Student: The target is a gene transfer agent family protein from Alphaproteobacteria.

Target sequence: MQPEAPSHRQFFGDRERAFSLPPELIVELERITGAGIGGLCRRLFSGDFHHREIIETIRLGLIGGGENPEPAAALIAAYAANRPLAETYPLAVAILETAWFGQSQEQANG

Starting nanobody: QVQLQESGGGLVQPGGSLRLSCAASGTIISETIMGWYRQAPGKERELVASILRSGRTWYAESVEGRFTISRDNVKNTLYLQMNSLKPEDTAMYYCRDIMRNSWGQGTQVTVSS

The two are predicted to dock like this:
């Protein structure tokens, strides 16, 4: 039995979606942003972020949650790229929080 | 119009303890990311601890195991329990609503023998 990667579930765009960052996607996030995952989490948990870090966290989270890459990019264009940071930043934090701490009991019971 | 009011700072000997409070209005602290920051003279302001909407907490390495961030959602008040204080903890401490980028006025903590 292989352990499941932790995931965050949240309404995004037109329905509830899963977001997950398994190790391969963490490495990809590090490559794209140029930041180590530990520093990225510290900065995003403290409100110190670049816009690209938010967007790529959400995009890679969608892919880890089961979306193919091209549909994930389309979802970003439709529902994240031009939205207020007050909407997108908390989602990016929730994705990183889940990768760091594991899935919360509230999400698991939902 | 977020308003954050820190209190509880003061003078304390090394090894002592202090508890900082941050009373909040104009925001609901359980629905945002709250943090404590500090700034020593001649240094940049740095994160000490944060508490996420989930209640999970994050700490700077320099304070891990000694400081505890917590909140009382009924009183809408953020806390920082500081134990085993060291002279290097001397700084002005600030409460922040991280998502709204709102700061309190700060409270001074001085650790000196």
């Amino acid at each position: 039995m292989q352990p499941e990667a932790p995931s965050h579930r949240q309404f995004f765009g037109d329905r509830e979606r899963a977001f997950s960052l398994p190790p391969e996607l963490i490495v990809e996030l590090e490559r794209i942003t140029g930041a180590g995952i530990g520093g990225l989490c510290r900065r995003l948990f403290s409100g110190d972020f670049h816009h690209r870090e938010i967007i790529e966290t959400i995009r890679l989270g969608l892919i880890g949650g089961g979306e193919n890459p091209e549909p994930a990019a389309a979802l970003i264009a439709a529902y994240a790229a031009n939205r207020p940071l007050a909407e997108t930043y908390p989602l990016a934090v929730a994705i990183l929080e889940t990768a760091w701490f594991g899935q919360s009991q509230e999400q698991a019971n939902g | 119009q977020v308003q954050l009011q820190e209190s509880g700072g003061g003078l304390v000997q090394p090894g002592g303890s202090l508890r900082l409070s941050c009373a909040a209005s104009g925001t609901i602290i359980s629905e945002t990311i709250m943090g404590w920051y500090r700034q020593a003279p001649g240094k940049e302001r740095e994160l000490v601890a944060s508490i996420l909407r989930s209640g999970r907490t994050w700490y700077a390495e320099s304070v891990e195991g000694r400081f505890t961030i917590s909140r009382d959602n009924v009183k809408n008040t953020l806390y920082l329990q500081m134990n085993s204080l060291k002279p290097e903890d001397t700084a002005m401490y600030y409460c922040r609503d991280i998502m709204r980028n709102s700061w309190g006025q700060g409270t001074q903590v001085t650790v000196s023998s």

Tutor: All structures and outcomes here are computed predictions, untested by experiment.

Student: Numbering each chain sequentially, is binding worse or better with tyrosine in place of the binder's Leu52?

Tutor: Worse, as predicted. This puts a hydroxyl-bearing ring in CDR2, the second binding loop. Neither version has a reliable placement on the target, so contacts cannot explain the result.

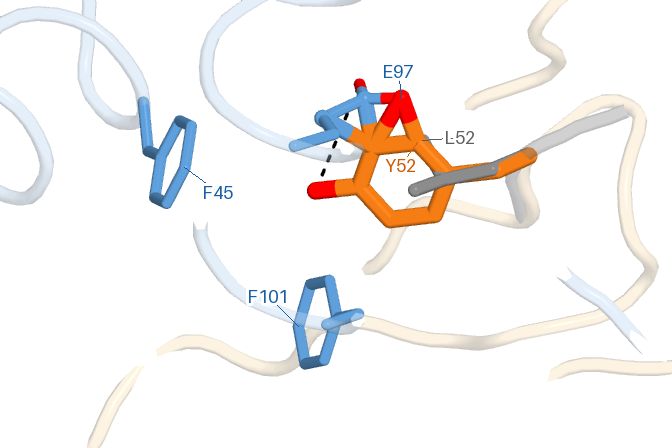
Tyrosine (orange) in place of Leu52 (gray), with target Phe45, Glu97 and Phe101 (blue), the old binder overlaid on the new pose. Throughout, dashed lines are the polar contacts of just the one model drawn; the text counts only contacts that most of the models share.

Student: Does serine in place of Ile98 strengthen the binder's hold?

Tutor: No, predicted binding stays roughly where it was. CDR3 trades a greasy side chain for a small polar one, and the pose remains uncertain.

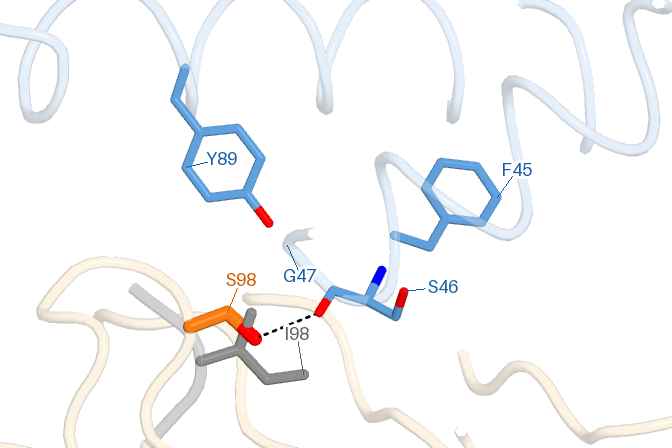
Serine in place of Ile98, with target Phe45, Ser46 and Tyr89.

Student: Is the design with glutamate in place of Arg53 and leucine in place of Arg56 predicted to bind better?

Tutor: No, worse. CDR2 loses two positive charges and gains a negative one, but there are no dependable contacts to interpret.

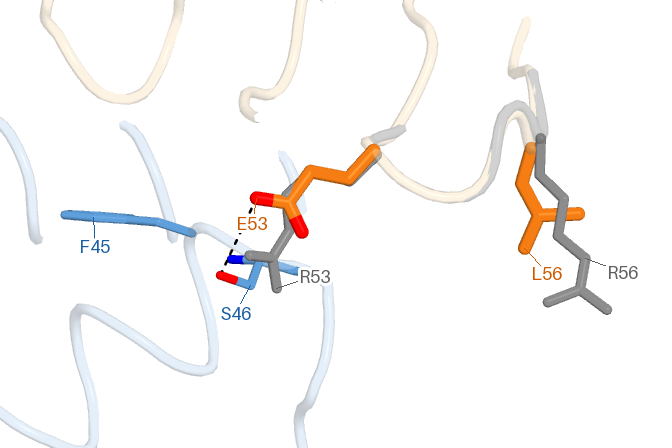
Glutamate and leucine in place of Arg53 and Arg56, old binder overlaid, with target Phe45 and Ser46.

Student: Is binding worse or better with asparagine in place of Leu52?

Tutor: Predicted worse. A polar amide replaces a similarly sized hydrocarbon, and where the binder sits is still unresolved.

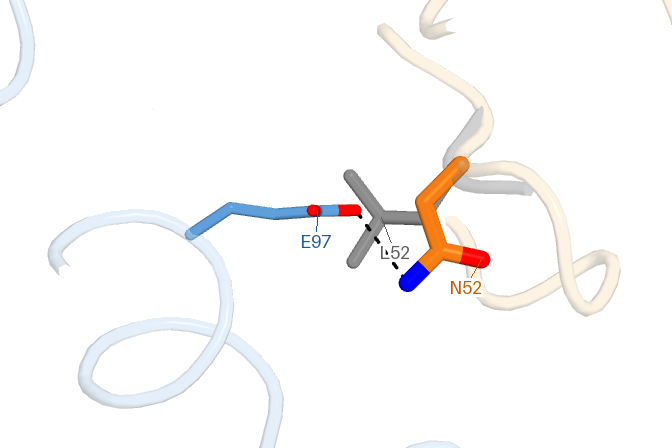
Asparagine in place of Leu52, old binder overlaid, with target Glu97.

Student: Does tryptophan in place of Arg56 strengthen binding?

Tutor: No, modelled binding weakens. Exchanging a flexible, charged side chain for a bulky aromatic one leaves the pose in doubt.

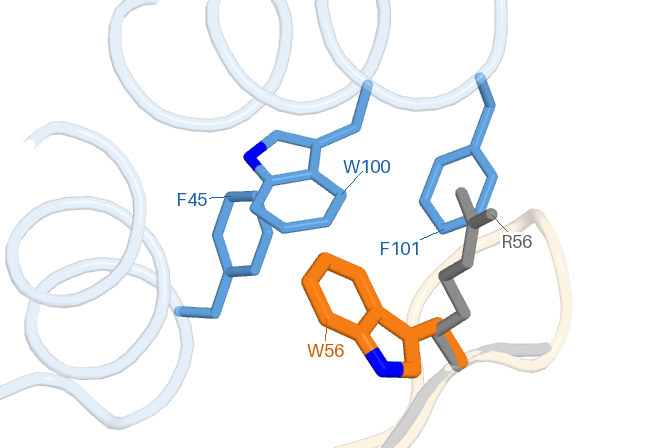
Tryptophan in place of Arg56, old binder overlaid, with target Phe45, Trp100 and Phe101.

Student: Do phenylalanines in place of Ile33 and Arg53 make a better binder?

Tutor: No, predicted worse. CDR1 and CDR2 each gain a ring without finding a convincing fit, and neither swap can be blamed separately.

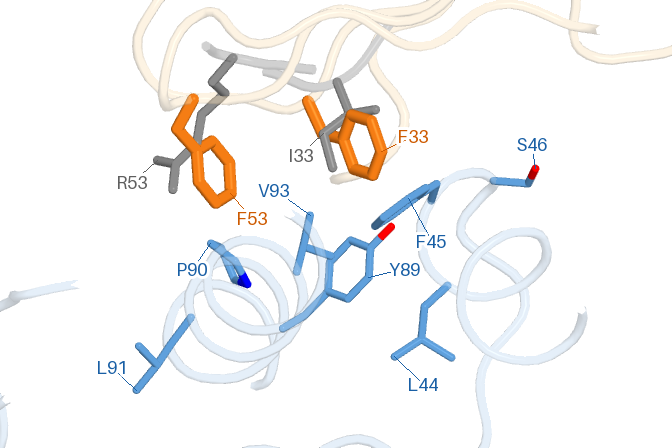
Phenylalanines in place of Ile33 and Arg53, with target Phe45, Tyr89, Pro90 and Val93.

Student: Is binding worse or better with tryptophan in place of Ile98 and valine in place of Met99?

Tutor: Worse, by prediction. One CDR3 side chain grows while its neighbour shortens and branches. Without a trustworthy pose, the cause is unclear.

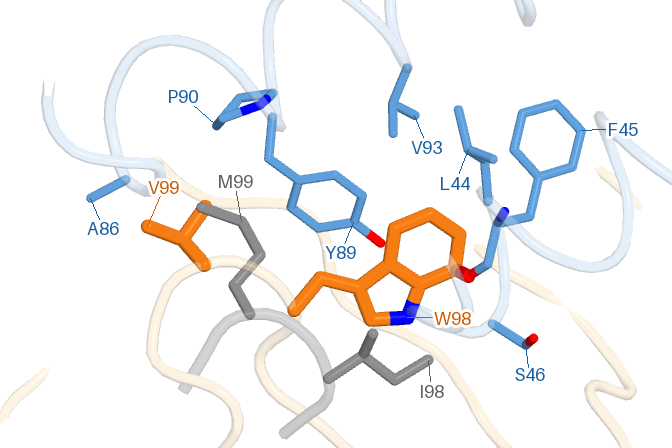
Tryptophan and valine in place of Ile98 and Met99, with target Phe45, Tyr89, Pro90 and Val93.

Student: Do glutamate in place of Leu52 and tyrosine in place of Arg56 strengthen the hold?

Tutor: No, it is expected to weaken. CDR2 becomes more negative, with no clear placement to show whether charge matters.

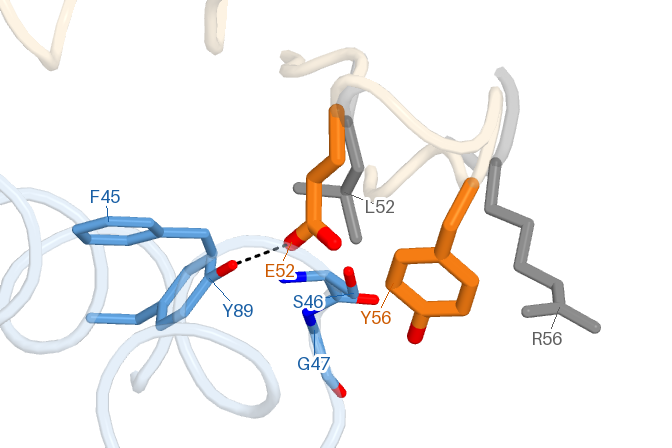
Glutamate and tyrosine in place of Leu52 and Arg56, old binder overlaid, with target Phe45, Ser46 and Tyr89.

Student: Is leucine in place of Arg56, alone, predicted to be better?

Tutor: No, worse, again with an uncertain pose. Every replacement so far accompanies a decline, suggesting that arginine's charge or reach is useful. The starting design remains the running best.

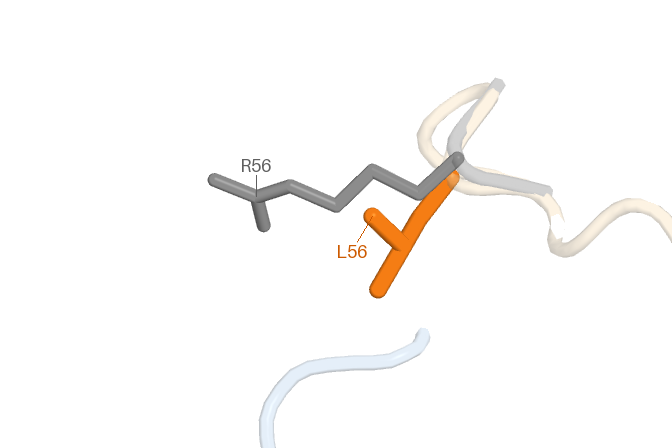
Leucine in place of Arg56, old binder overlaid.

Student: Is binding worse or better with phenylalanine in place of Leu52?

Tutor: Predicted far better, making this the running best. The binder now has a well-defined pose, with Phe52 nestled against target Phe45, Val93, Glu97 and Phe101. A flat, nonpolar ring plausibly fills this largely hydrophobic patch better than leucine. The earlier polar replacements may suit it poorly, and even tyrosine's extra hydroxyl could be crowded or costly to bury.

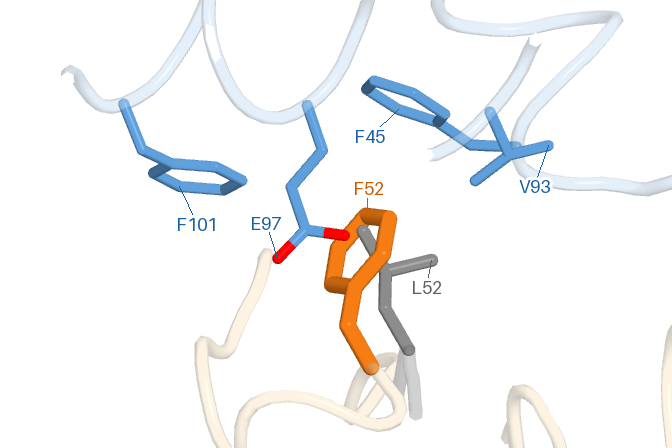
Phenylalanine in place of Leu52, with target Phe45, Val93, Glu97 and Phe101.

Student: Does serine in place of Thr57 strengthen that design's hold?

Tutor: No, predicted binding weakens. Either CDR2 residue only grazes target Phe101. Elsewhere, binder Tyr37 and Leu47 gain contact with target Ser46, and Ile98 shifts from Ser46 to target Tyr89. However, binder Arg53 loses its packing against target Pro90 and its hydrogen bond to that backbone, which may outweigh the gains.

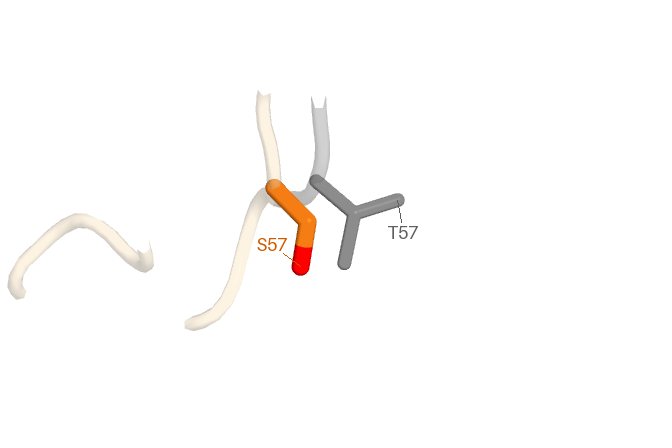
Serine in place of Thr57.

Student: Is the design with tryptophan in place of Phe52 and threonine in place of Arg96 the better binder?

Tutor: No, predicted far worse, and the pose becomes unreliable. Previously, Phe52 filled its patch while Arg96, in CDR3, hydrogen-bonded to the backbone of target Ser46. Tryptophan may be too large, threonine too short, or both.

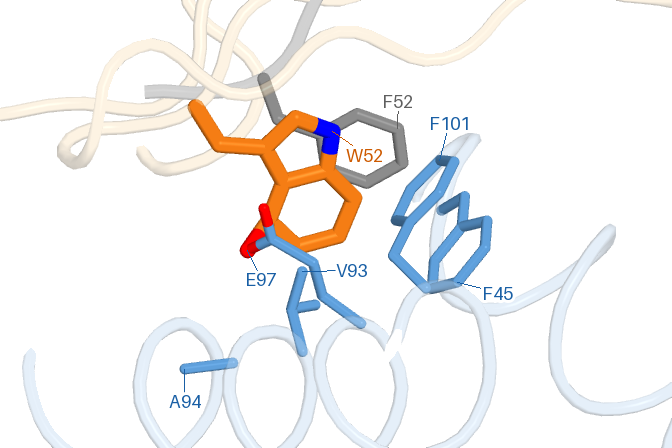
Tryptophan in place of Phe52, with target Phe45, Val93, Glu97 and Phe101.

Student: Is binding worse or better with leucine in place of Ile33?

Tutor: Far better in the prediction, so Leu33 joins Phe52 in the running best. Isoleucine touched target Val93, whereas leucine lies against target Phe45. Branching farther from the backbone may let this CDR1 residue fit that ring more snugly.

Binder Tyr37 also gains a hydrogen bond to the backbone of target Ser46, and binder Leu47 rests against that serine. Ile98 moves from Ser46 to target Tyr89, and Arg53 stops packing against target Pro90. These shifts also accompany the poorer Ser57 design, so alone they are unlikely to explain the gain.

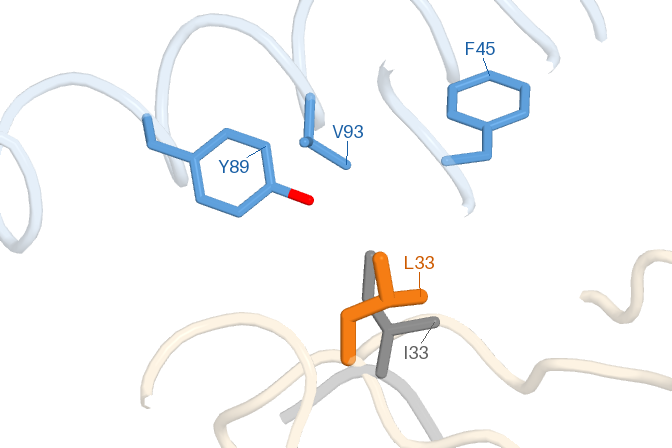
Leucine in place of Ile33, with target Phe45, Tyr89 and Val93.

Student: Do phenylalanine in place of Trp58 and tyrosine in place of Met99 strengthen binding?

Tutor: Yes, predicted binding strengthens, and both enter the running best. In CDR2, the smaller Phe58 keeps contact with target Arg42, Phe45 and Trp100 but gives up Phe101. In CDR3, Tyr99 meets target Tyr89, Pro90 and Val93 as methionine did, perhaps offering a broader, more rigid surface. Binder Arg56 also gains packing against target Glu97. Either swap, or both, could be responsible.

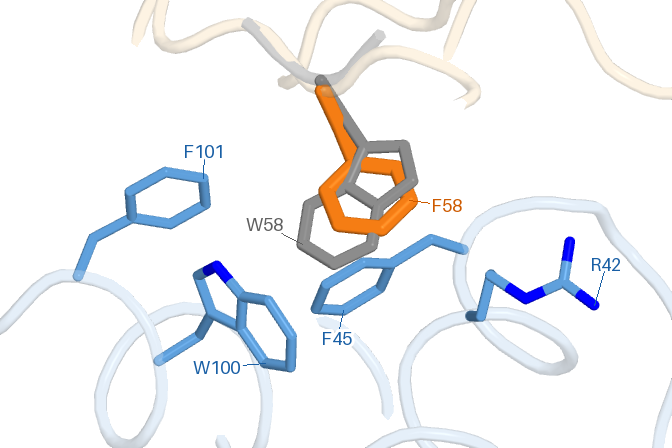
Phenylalanine in place of Trp58, with target Arg42, Phe45, Trp100 and Phe101.

Student: Is the design with glutamine in place of Thr57 predicted to be better?

Tutor: No, predicted comparable, so threonine stays. The longer amide merely brushes target Phe101, just as threonine does.

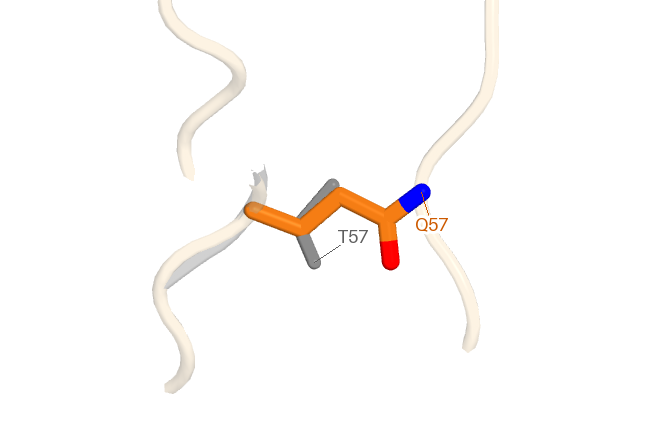
Glutamine in place of Thr57.

Student: Is binding worse or better with tyrosine in place of Arg96?

Tutor: Predicted far worse. The hydrogen bond to the backbone of target Ser46 disappears, tyrosine finds no lasting contact, and binder Arg56 loses its packing against target Glu97. Arginine's long, flexible hydrogen-bond donor probably reaches where a stiff ring cannot. That would also fit the earlier design carrying the short threonine.

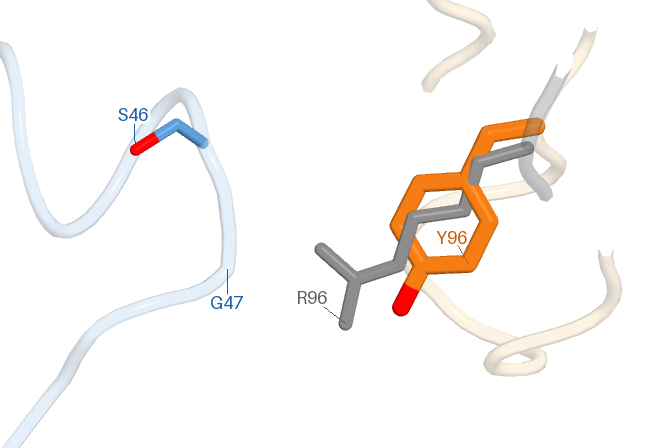
Tyrosine in place of Arg96, with target Ser46 and Gly47.

Student: Which design is best overall?

Tutor: The one carrying Leu33, Phe52, Phe58 and Tyr99. It has a confidently modelled interface and is predicted to bind far better than the start.

Its sequence: QVQLQESGGGLVQPGGSLRLSCAASGTIISETLMGWYRQAPGKERELVASIFRSGRTFYAESVEGRFTISRDNVKNTLYLQMNSLKPEDTAMYYCRDIYRNSWGQGTQVTVSS

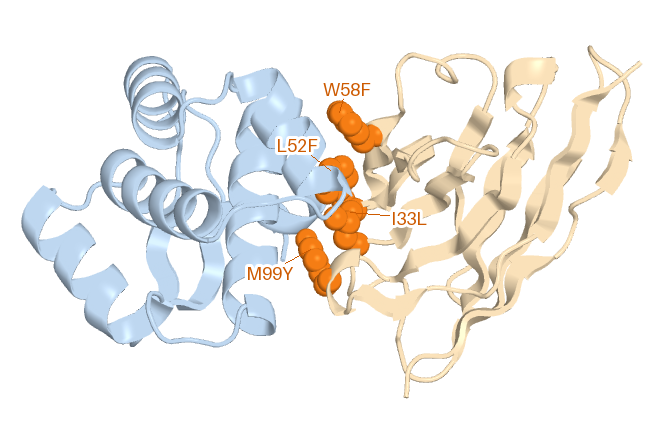
The final complex, target pale blue and binder pale orange, with side chains that differ from the start as orange spheres.

Student: What does this target want from a binder?

Tutor: The predictions favor closely fitted hydrophobic side chains against its helical surface around Phe45, Val93 and Phe101. The clearest evidence is for the binder's Phe52 and Leu33, each a large gain as a single swap. The rings of Phe58 and Tyr99 are favored as a pair, while Ile98 and framework Leu47 add nonpolar packing.

They also favor keeping two binder arginines. Arg96, like framework Tyr37, hydrogen-bonds to the backbone of target Ser46. Arg56 forms a salt bridge with target Glu97, hydrogen-bonds to the backbone of Gly102, and lies against Phe101 and Ser104. The binder's small, polar Ser54 also hydrogen-bonds to Glu97.

They argue against replacing those arginines, putting polar groups at binder position 52, or trimming Thr57 to serine. Simply adding rings is not favored either: shape and position appear to matter, down to a single hydroxyl or branch point.